# Substitutions at a Minibinder Interface: Phosphoribosyl-AMP Cyclohydrolase

## The two sequences and the site

The target is a bacterial phosphoribosyl-AMP cyclohydrolase, an enzyme of histidine biosynthesis.

Target sequence: MEFVNQLKFNEQGLIPAIIQEQSTGRVLMMAWMNRESLIKTIETGKTWFWSRSRKKLWMKGETSGHVQIVKNIAFDCDADTLLIQVEQIGPACHEGYKSCFFRSLGPDGKNLTITEERMVNPKDVYGQ

Starting binder, a minibinder of 84 residues: GGGGANLSLEERAAELRRLTNLFMEYQPELKKQNKSESPEVRALLEKVREALRKVDLKNPKAFAEQAAKLKAALAKIKAILAAQ

In silico complex, binder last:
Amino acid sequence: MEFVNQLKFNEQGLIPAIIQEQSTGRVLMMAWMNRESLIKTIETGKTWFWSRSRKKLWMKGETSGHVQIVKNIAFDCDADTLLIQVEQIGPACHEGYKSCFFRSLGPDGKNLTITEERMVNPKDVYGQ
Amino acid sequence: GGGGANLSLEERAAELRRLTNLFMEYQPELKKQNKSESPEVRALLEKVREALRKVDLKNPKAFAEQAAKLKAALAKIKAILAAQ
């Protein structure tokens, strides 16, 4: 995996990955990858991440079916951040929004607004 | 498509999309019908989840194997939903 050898992982062996919907250009989420999860992403064509809190690999959508099919993998000029363009099946966010970035700070610098419609009710998908 | 192993990468991605769309459709229906907690349904959902983890879009033979497992598990879930 010569591509992977060009990347600069941090001291914990991790690299941040920005996930963008290829068709719309919308940034969907950011998550961490280690070397193993990146190799699985490349090899399987579906995004795999490293959970810092659970200390294990996870496939995006393994519970919900909200899988991210890889369309392109790029990295930034310092080689320390990945940009992965995907076809997103269903919402990327556990809260049921297309993007995890569904709350925005308003122009007053104080109030938050929800800037997207909820696509699915989490209770219907995640068993609450 | 015959066996799934003859599909192009694009066709395999489309098939994965189709199968995951069924999974996304069936999960809330199982909950609505109060069927999501039965041991049989939980086992079927685990089979779907395991197959999704093992799906390899870049290996036609491995894809066909996991896609067949996905289809079989989803068909059984559909039958359970239809039984009401």

Every structure and every binding outcome below is computed; none has been measured.

The target's site mixes greasy and charged surface. Ile69 and Ile89 offer hydrophobic patches, and Trp48 adds an aromatic one. Around them lie the acids Glu43, Glu62 and Glu87 and the bases Lys46, Lys56, Lys71 and Lys123. The loop from Gly61 to Val67 runs through the middle.

The binder meets this surface with helix 1 (contacts from Ala13 to Lys31), the start of helix 2 (Arg49 to Arg53) and the loop that follows (Val55 to Lys58). Each mutant below is made from the working design, which is the best design so far.

## Threonine 20 to arginine

Problem: Position 20 lies in helix 1. Explain whether the threonine 20 to arginine mutant is predicted to gain or lose affinity for the target compared with the working design.

Solution: It is predicted to lose affinity, by a large margin, so threonine stays. In the working design Thr20 rests against the target's Ile89. With arginine, the model finds no dependable placement of the binder on the target. A likely reason is that a long, charged side chain suits a small space beside a hydrophobic isoleucine poorly.

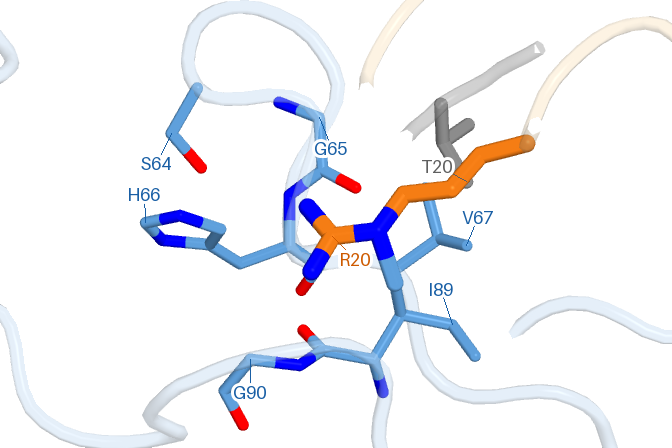
Threonine 20 to arginine, with the old side chain in gray, the new one in orange and target residues, including Gly65, His66 and Ile89, in blue. The close-ups each come from a single predicted structure, whose polar contacts are dashed; the text counts only contacts that most of the models share.

## Arginine 53 to glycine

Problem: Position 53 is in helix 2. With respect to the target, is the arginine 53 to glycine mutant predicted to bind more tightly than the working design?

Solution: No; binding is predicted to be far weaker, and arginine is kept. Arg53 lies against the target's Trp48 and Glu62. Glycine has no side chain to replace either contact, and the predicted complex is no longer well defined. The loss probably reflects the missing side chain, though glycine can also loosen a helix.

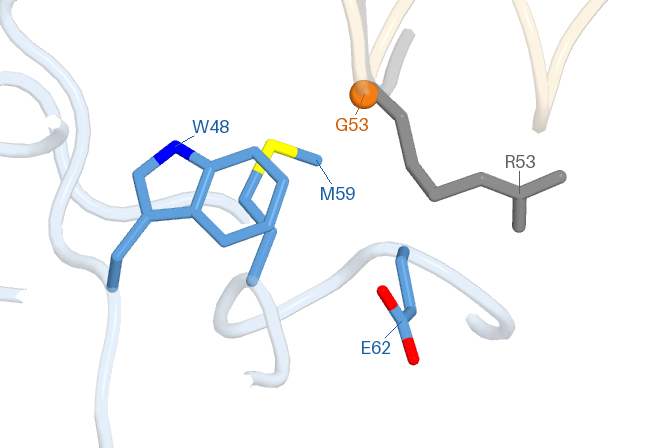
Arginine 53 to glycine, shown with target residues Trp48, Met59 and Glu62.

## Alanine 13 to glycine, aspartate 56 to methionine, lysine 58 to glycine

Problem: One substitution falls in helix 1 and two in the loop after helix 2. Do they together leave the binder binding the target better or worse, by prediction, than the working design?

Solution: Much worse, according to the prediction, and none of the three is carried forward. Ala13 touches the target's Ile69, Asp56 makes only slight contact with Glu43 and Thr44, and the side chain of Lys58 hydrogen-bonds to the backbone of Ile42 while lying against Glu43. The triple mutant has no reliable modelled pose. Losing the lysine's contacts may contribute, but the three effects cannot be separated.

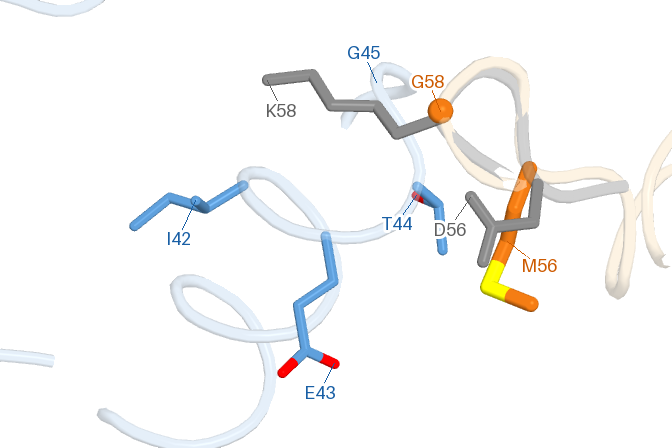
Lysine 58 to glycine and aspartate 56 to methionine, with the mutant laid onto the earlier design's pose, near target residues Ile42, Glu43, Thr44 and Gly45.

## Proline 28 to histidine

Problem: Position 28 is further along helix 1. Explain whether the proline 28 to histidine mutant is predicted to gain or lose affinity compared with the working design.

Solution: Neither; affinity is predicted to be about the same, and the working design keeps its proline. Pro28 leans on the target's Asp124, and His28 makes only a glancing contact with it. The small effect suggests that this contact contributes little to binding.

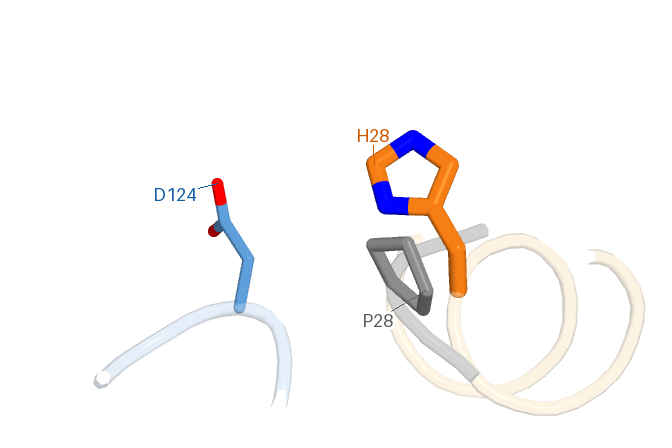
Proline 28 to histidine, shown with target residue Asp124.

## Arginine 53 to glutamine

Problem: Helix 2 again, now with a polar side chain that carries no charge. Is the arginine 53 to glutamine mutant predicted to bind the target more tightly than the working design?

Solution: No, it is predicted to bind more weakly, so arginine 53 remains. Gln53 still lies against Trp48 and forms a hydrogen bond to Glu62, and the binder's Phe23 picks up a contact with Thr63. The contacts therefore look well preserved. What is missing is arginine's positive charge beside the acidic Glu62, which may explain the loss.

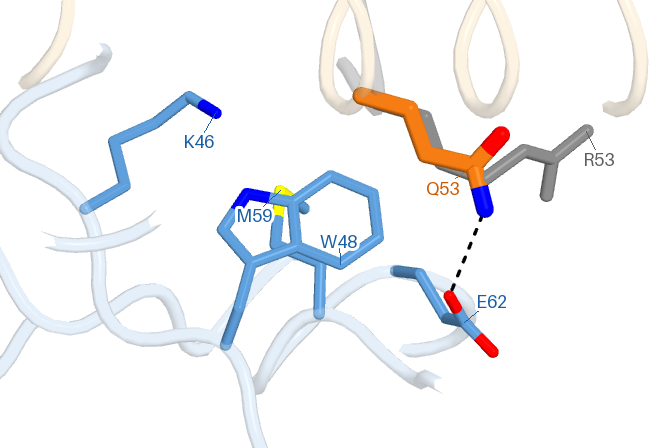
Arginine 53 to glutamine, shown with target residues Lys46, Trp48, Met59 and Glu62.

## Arginine 17 to phenylalanine

Problem: Position 17 is in helix 1. Is the binder predicted to bind better or worse than the working design when arginine 17 becomes phenylalanine?

Solution: Far worse, by prediction; the substitution is dropped. Arg17 forms a salt bridge with the target's Glu87 and also lies along Ile89. Phenylalanine could in principle suit the isoleucine, but it cannot pair with the acid, and the model no longer settles on a pose. An unpaired Glu87 is the likely cost.

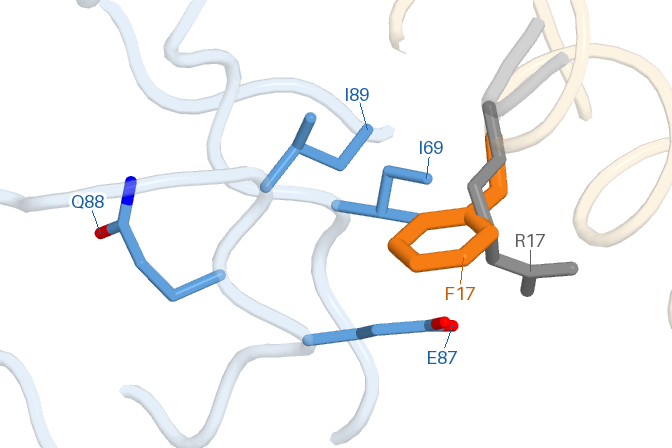
Arginine 17 to phenylalanine, shown with target residues Ile69, Glu87, Gln88 and Ile89.

## Phenylalanine 23 to asparagine, methionine 24 to leucine, arginine 53 to valine

Problem: Two neighbors in helix 1 change along with position 53 in helix 2. Explain whether this triple mutant is predicted to gain or lose affinity compared with the working design.

Solution: It is predicted to lose affinity, and the working design stands. Phe23 covers Ser64 and Gly65, while Asn23 only grazes them. Leu24 keeps Met24's contacts with Gly65 and His66 but gives up those with Ile89 and Gly90. Val53 still touches Trp48 and Glu62, and its backbone hydrogen-bonds to Lys46. Reduced hydrophobic cover and a lost positive charge are both plausible causes, but the blame cannot be divided.

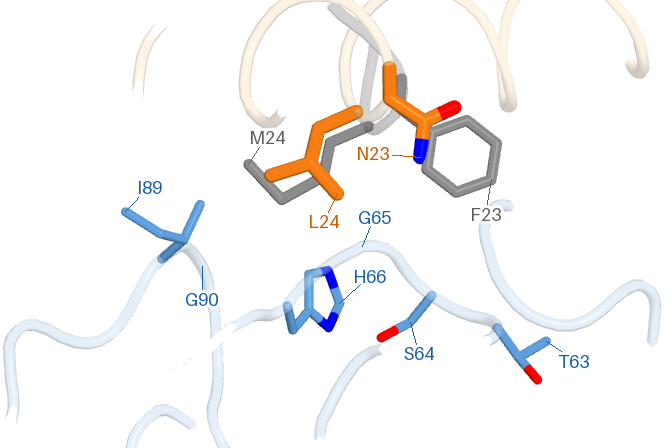
Methionine 24 to leucine and phenylalanine 23 to asparagine, shown with target residues Thr63 to His66, Ile89 and Gly90.

## Alanine 13 to glutamate

Problem: Position 13 is near the start of the helix 1 contacts. Is the alanine 13 to glutamate mutant predicted to bind the target more tightly than the working design?

Solution: Yes, it is predicted to bind more tightly, and glutamate 13 enters the working design. Ala13 touches only Ile69. Glu13 keeps that contact and adds a salt bridge with the target's Lys71, although the binder's Leu16 loses its contact with Lys46. Pairing opposite charges is the probable source of the gain.

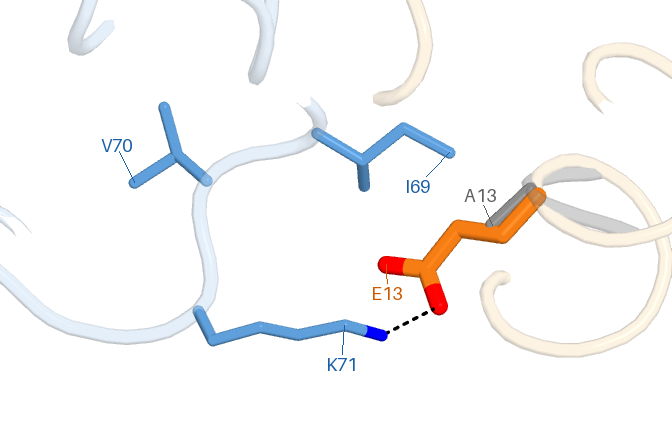
Alanine 13 to glutamate, shown with target residues Ile69, Val70 and Lys71.

## Glutamate 13 to aspartate, arginine 17 to phenylalanine, glutamine 27 to leucine

Problem: All three substitutions lie in helix 1. Do they leave the binder, as predicted, binding the target better or worse than the working design?

Solution: Much worse, the prediction says, and all three are discarded. At stake are the salt bridges from Glu13 to Lys71 and from Arg17 to Glu87, plus the hydrogen bond from Gln27's side chain to the backbone of Ser64. The mutant has no trustworthy pose. Arginine 17 to phenylalanine was already very harmful alone in the earlier background, so it may account for much of this; the other two remain unjudged.

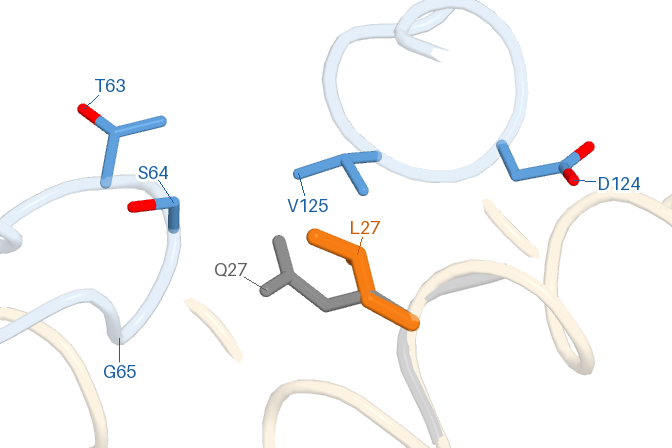
Glutamine 27 to leucine, with the mutant laid onto the earlier design's pose, near target residues Thr63, Ser64, Gly65, Asp124 and Val125.

## Threonine 20 to serine

Problem: Position 20 returns, this time with a slightly smaller side chain. Explain whether the threonine 20 to serine mutant is predicted to gain or lose affinity compared with the working design.

Solution: It is predicted to gain affinity, and serine 20 is carried forward. In the current model Thr20 sits against the target's Gly65, whereas Ser20 sits against Ile89. Exchanging one small contact for another hardly explains the gain. A closer fit from the smaller side chain is possible, but only a guess.

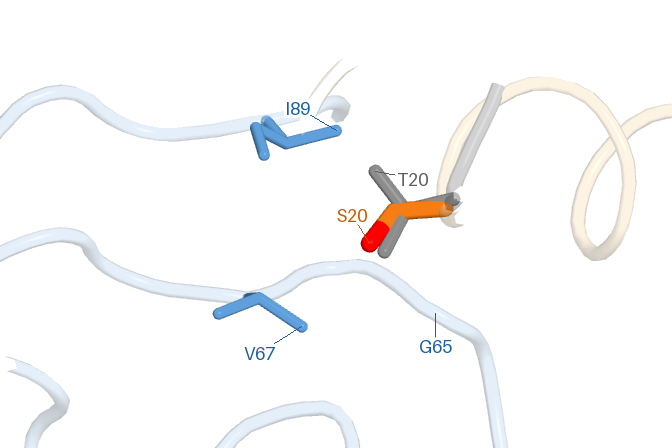
Threonine 20 to serine, shown with target residues Gly65, Val67 and Ile89.

## Arginine 49 to phenylalanine

Problem: Position 49 is at the start of helix 2. Is the arginine 49 to phenylalanine mutant predicted to bind more tightly than the working design?

Solution: No, binding is predicted to be essentially unchanged, and arginine 49 is retained. Both side chains lie against the target's Thr63. Elsewhere, Val55 gains a contact with Lys46 while Gln27 loses its hydrogen bond to Ser64. With the local contact preserved, a near-neutral result is unsurprising.

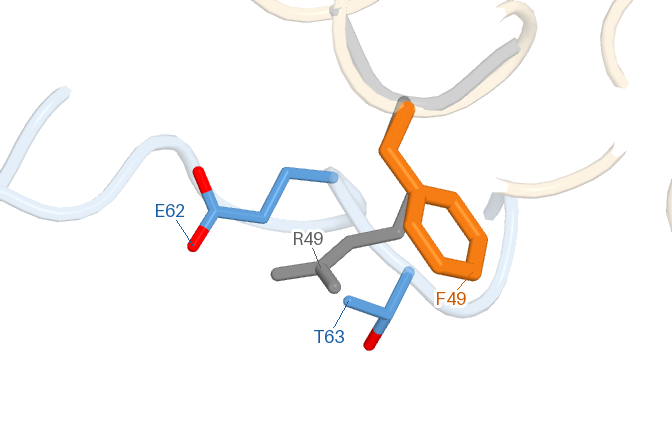
Arginine 49 to phenylalanine, shown with target residues Glu62 and Thr63.

## Leucine 57 to alanine

Problem: Position 57 is in the loop after helix 2. Is the binder predicted to bind better or worse than the working design when leucine 57 becomes alanine?

Solution: Far worse, by prediction, so leucine stays. Leu57 shares a backbone-to-backbone hydrogen bond with Thr44 and covers Gly45 and Ile69. Ala57 keeps only a faint contact with Thr44. Arg53 gains a salt bridge with Glu62 but loses its backbone hydrogen bond to Lys46. The shorter side chain probably leaves hydrophobic surface uncovered, and the new charge pair does not compensate.

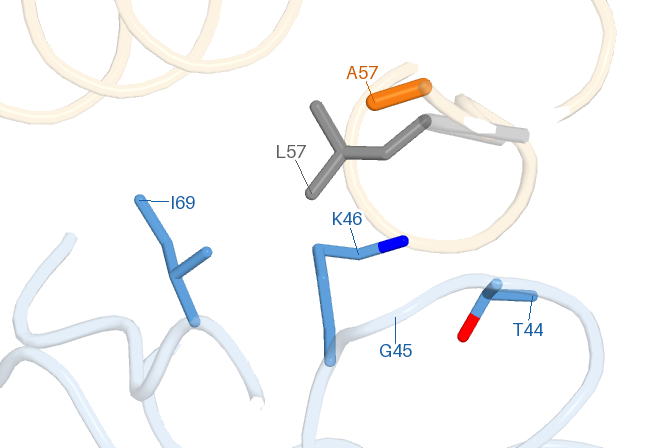
Leucine 57 to alanine, shown with target residues Thr44, Gly45, Lys46 and Ile69.

## Glutamate 13 to phenylalanine

Problem: Position 13 now trades its charge for an aromatic ring. Explain whether the glutamate 13 to phenylalanine mutant is predicted to gain or lose affinity compared with the working design.

Solution: It is predicted to lose affinity, and glutamate 13 is kept. Phe13 still lies against Ile69 and Lys71, but the salt bridge with Lys71 is gone, as is Leu57's contact with Ile69. Contact with the lysine evidently does not replace pairing with its charge, at least in the model.

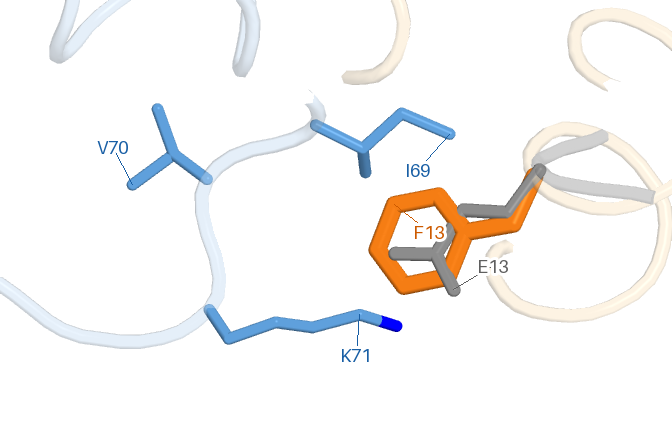
Glutamate 13 to phenylalanine, shown with target residues Ile69, Val70 and Lys71.

## Aspartate 56 to asparagine

Problem: Position 56 is in the loop after helix 2. Is the aspartate 56 to asparagine mutant predicted to bind the target more tightly than the working design?

Solution: Yes, tighter binding is predicted, and asparagine 56 joins the working design. Asp56 touches Thr44. Asn56 keeps that contact, and its side chain adds a hydrogen bond to the backbone of Glu43. Removing a negative charge near an acidic residue probably helps too.

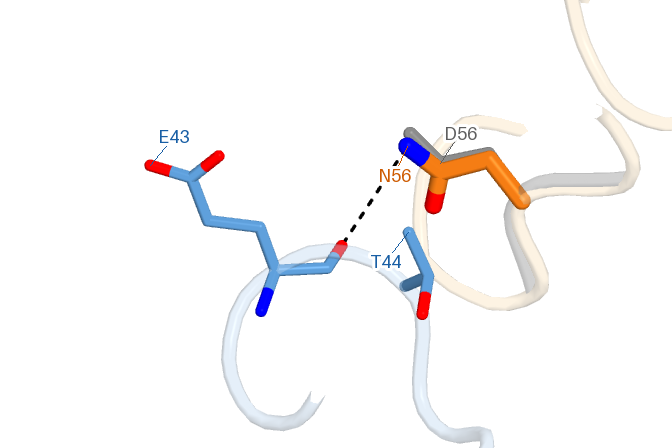
Aspartate 56 to asparagine, shown with target residues Glu43 and Thr44.

## Methionine 24 to arginine, lysine 58 to phenylalanine, lysine 61 to glutamate

Problem: The three substitutions fall in helix 1, the loop and helix 3. Do they leave the binder, as predicted, binding the target better or worse than the working design?

Solution: Better, by prediction, and all three are carried forward. Arg24 gives up Met24's contact with Ile89 but hydrogen-bonds to His66. Phe58 loses Lys58's hydrogen bond to the backbone of Ile42 and lies instead on Thr44 and Gly45. Position 61 has no steady target contact before or after. Elsewhere, Arg49 and Arg53 form salt bridges with Glu62, though Arg49 also comes near the like-charged Lys56. The added polar and charged pairing may help, but the gain belongs to the set.

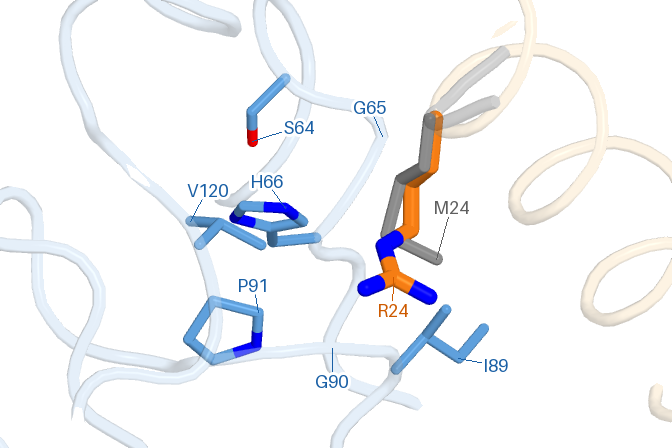
Methionine 24 to arginine, shown with target residues including Gly65, His66, Ile89 and Gly90.

## Phenylalanine 23 to leucine, arginine 49 to asparagine, leucine 52 to tyrosine

Problem: One substitution is in helix 1 and two are in helix 2. Explain whether this triple mutant is predicted to gain or lose affinity compared with the working design.

Solution: It is predicted to lose affinity, by a large margin, and nothing is carried forward. Phe23 covers Thr63, Ser64 and Gly65, Arg49 pairs with Glu62, and the backbone of Leu52 hydrogen-bonds to Lys46. No credible pose survives. The bulkier tyrosine may fit badly, but the contacts cannot show which substitution does the damage.

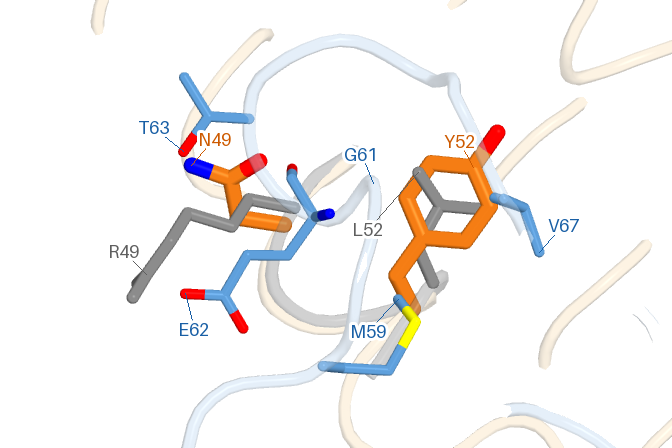
Leucine 52 to tyrosine and arginine 49 to asparagine, with the mutant laid onto the earlier design's pose, near target residues Met59, Gly61, Glu62, Thr63 and Val67.

## Leucine 16 to phenylalanine, arginine 49 to phenylalanine, leucine 52 to methionine

Problem: Helix 1 changes once and helix 2 twice, all to hydrophobic residues. Is this triple mutant predicted to bind more tightly than the working design?

Solution: No, the prediction puts binding about level, and the working design is unchanged. Phe16 keeps Leu16's contacts with Lys46 and Ile69 and adds Val67. Met52 keeps the backbone hydrogen bond to Lys46 and reaches Met59 and Glu62. Against that, Phe49 loses the salt bridge with Glu62, Ser20 loses Ile89, and Gln27 loses its hydrogen bond to Ser64. Gains and losses seem to offset each other.

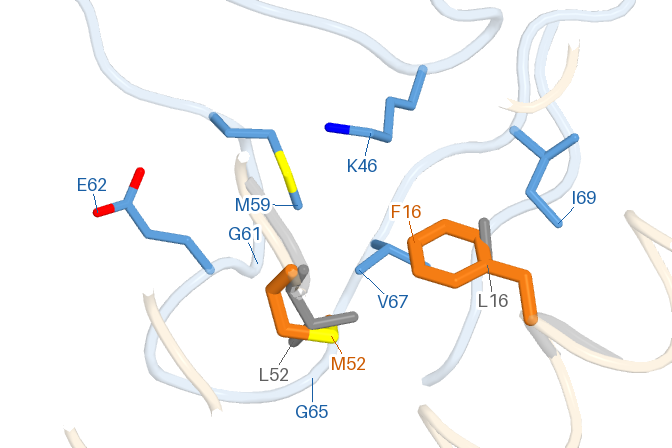
Leucine 52 to methionine and leucine 16 to phenylalanine, shown with target residues including Lys46, Met59, Glu62, Val67 and Ile69.

## Serine 20 to aspartate

Problem: Position 20 in helix 1 now takes a negative charge. Is the binder predicted to bind better or worse than the working design when serine 20 becomes aspartate?

Solution: Far worse, by prediction, so serine 20 stays. Ser20 rests against Ile89; with aspartate the model gives no convincing pose. Aspartate is not much larger than serine, so the likely problem is a charge placed against a hydrophobic residue.

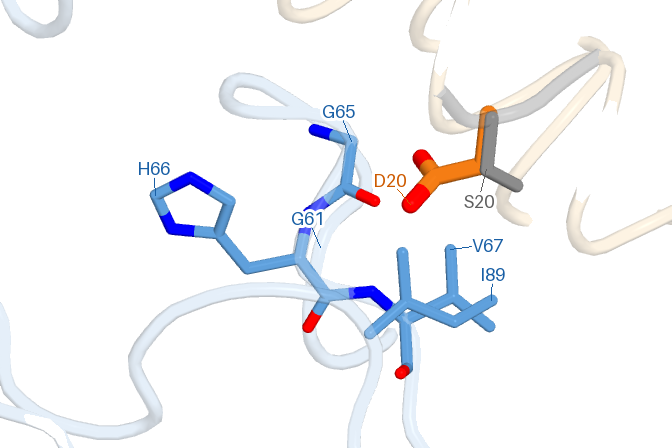
Serine 20 to aspartate, with the mutant laid onto the earlier design's pose, near target residues Gly61, Gly65, His66, Val67 and Ile89.

## The final design

The best design is the working design as it now stands. It differs from the start by glutamate 13, serine 20, arginine 24, asparagine 56, phenylalanine 58 and glutamate 61, and it is predicted to bind far better than the starting binder.

Final binder: GGGGANLSLEEREAELRRLSNLFREYQPELKKQNKSESPEVRALLEKVREALRKVNLFNPEAFAEQAAKLKAALAKIKAILAAQ

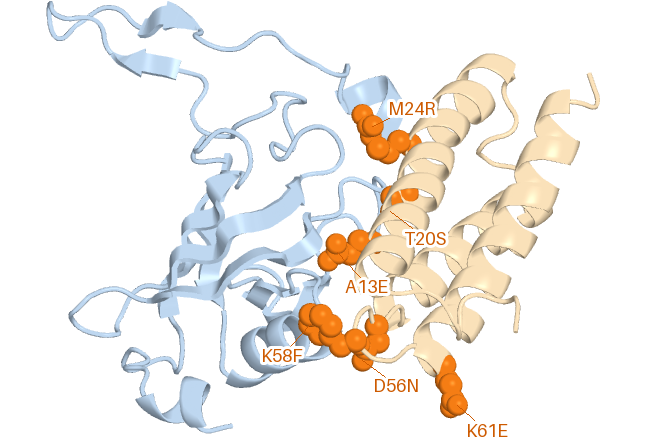
The whole final complex, with the target in pale blue, the binder in pale orange and the side chains that differ from the start as orange spheres.

## What this target wants from a binder

The predictions favor charges placed opposite their partners. In helix 1, position 13 does best with glutamate facing Lys71, and position 17 needs arginine for Glu87, since phenylalanine there is very costly. In helix 2, position 53 favors arginine near Glu62: glycine and glutamine each cost affinity alone, and valine appears only in a losing set.

Position 20 calls for a small, uncharged side chain beside Ile89. Serine is favored over threonine, and both arginine and aspartate are strongly disfavored.

In the loop, position 57 needs leucine's bulk over Gly45 and, in some of the models, Ile69. Asparagine is favored at 56, near Glu43 and Thr44. Phenylalanine 58 and arginine 24 belong to a successful set, so their separate worth is unproven, as is that of glutamate 61, which has no steady contact with the target.

Some positions are forgiving. Histidine is tolerated at 28, and phenylalanine at 49. Phenylalanine 16 and methionine 52 are tolerated in combination. Phenylalanine 23 and glutamine 27 were replaced only in losing sets, so keeping them is prudent rather than proven.

What to avoid, on these predictions, is a charge against Ile89, the loss of a side chain that pairs with Glu87, Glu62 or Lys71, and the trimming of leucine 57.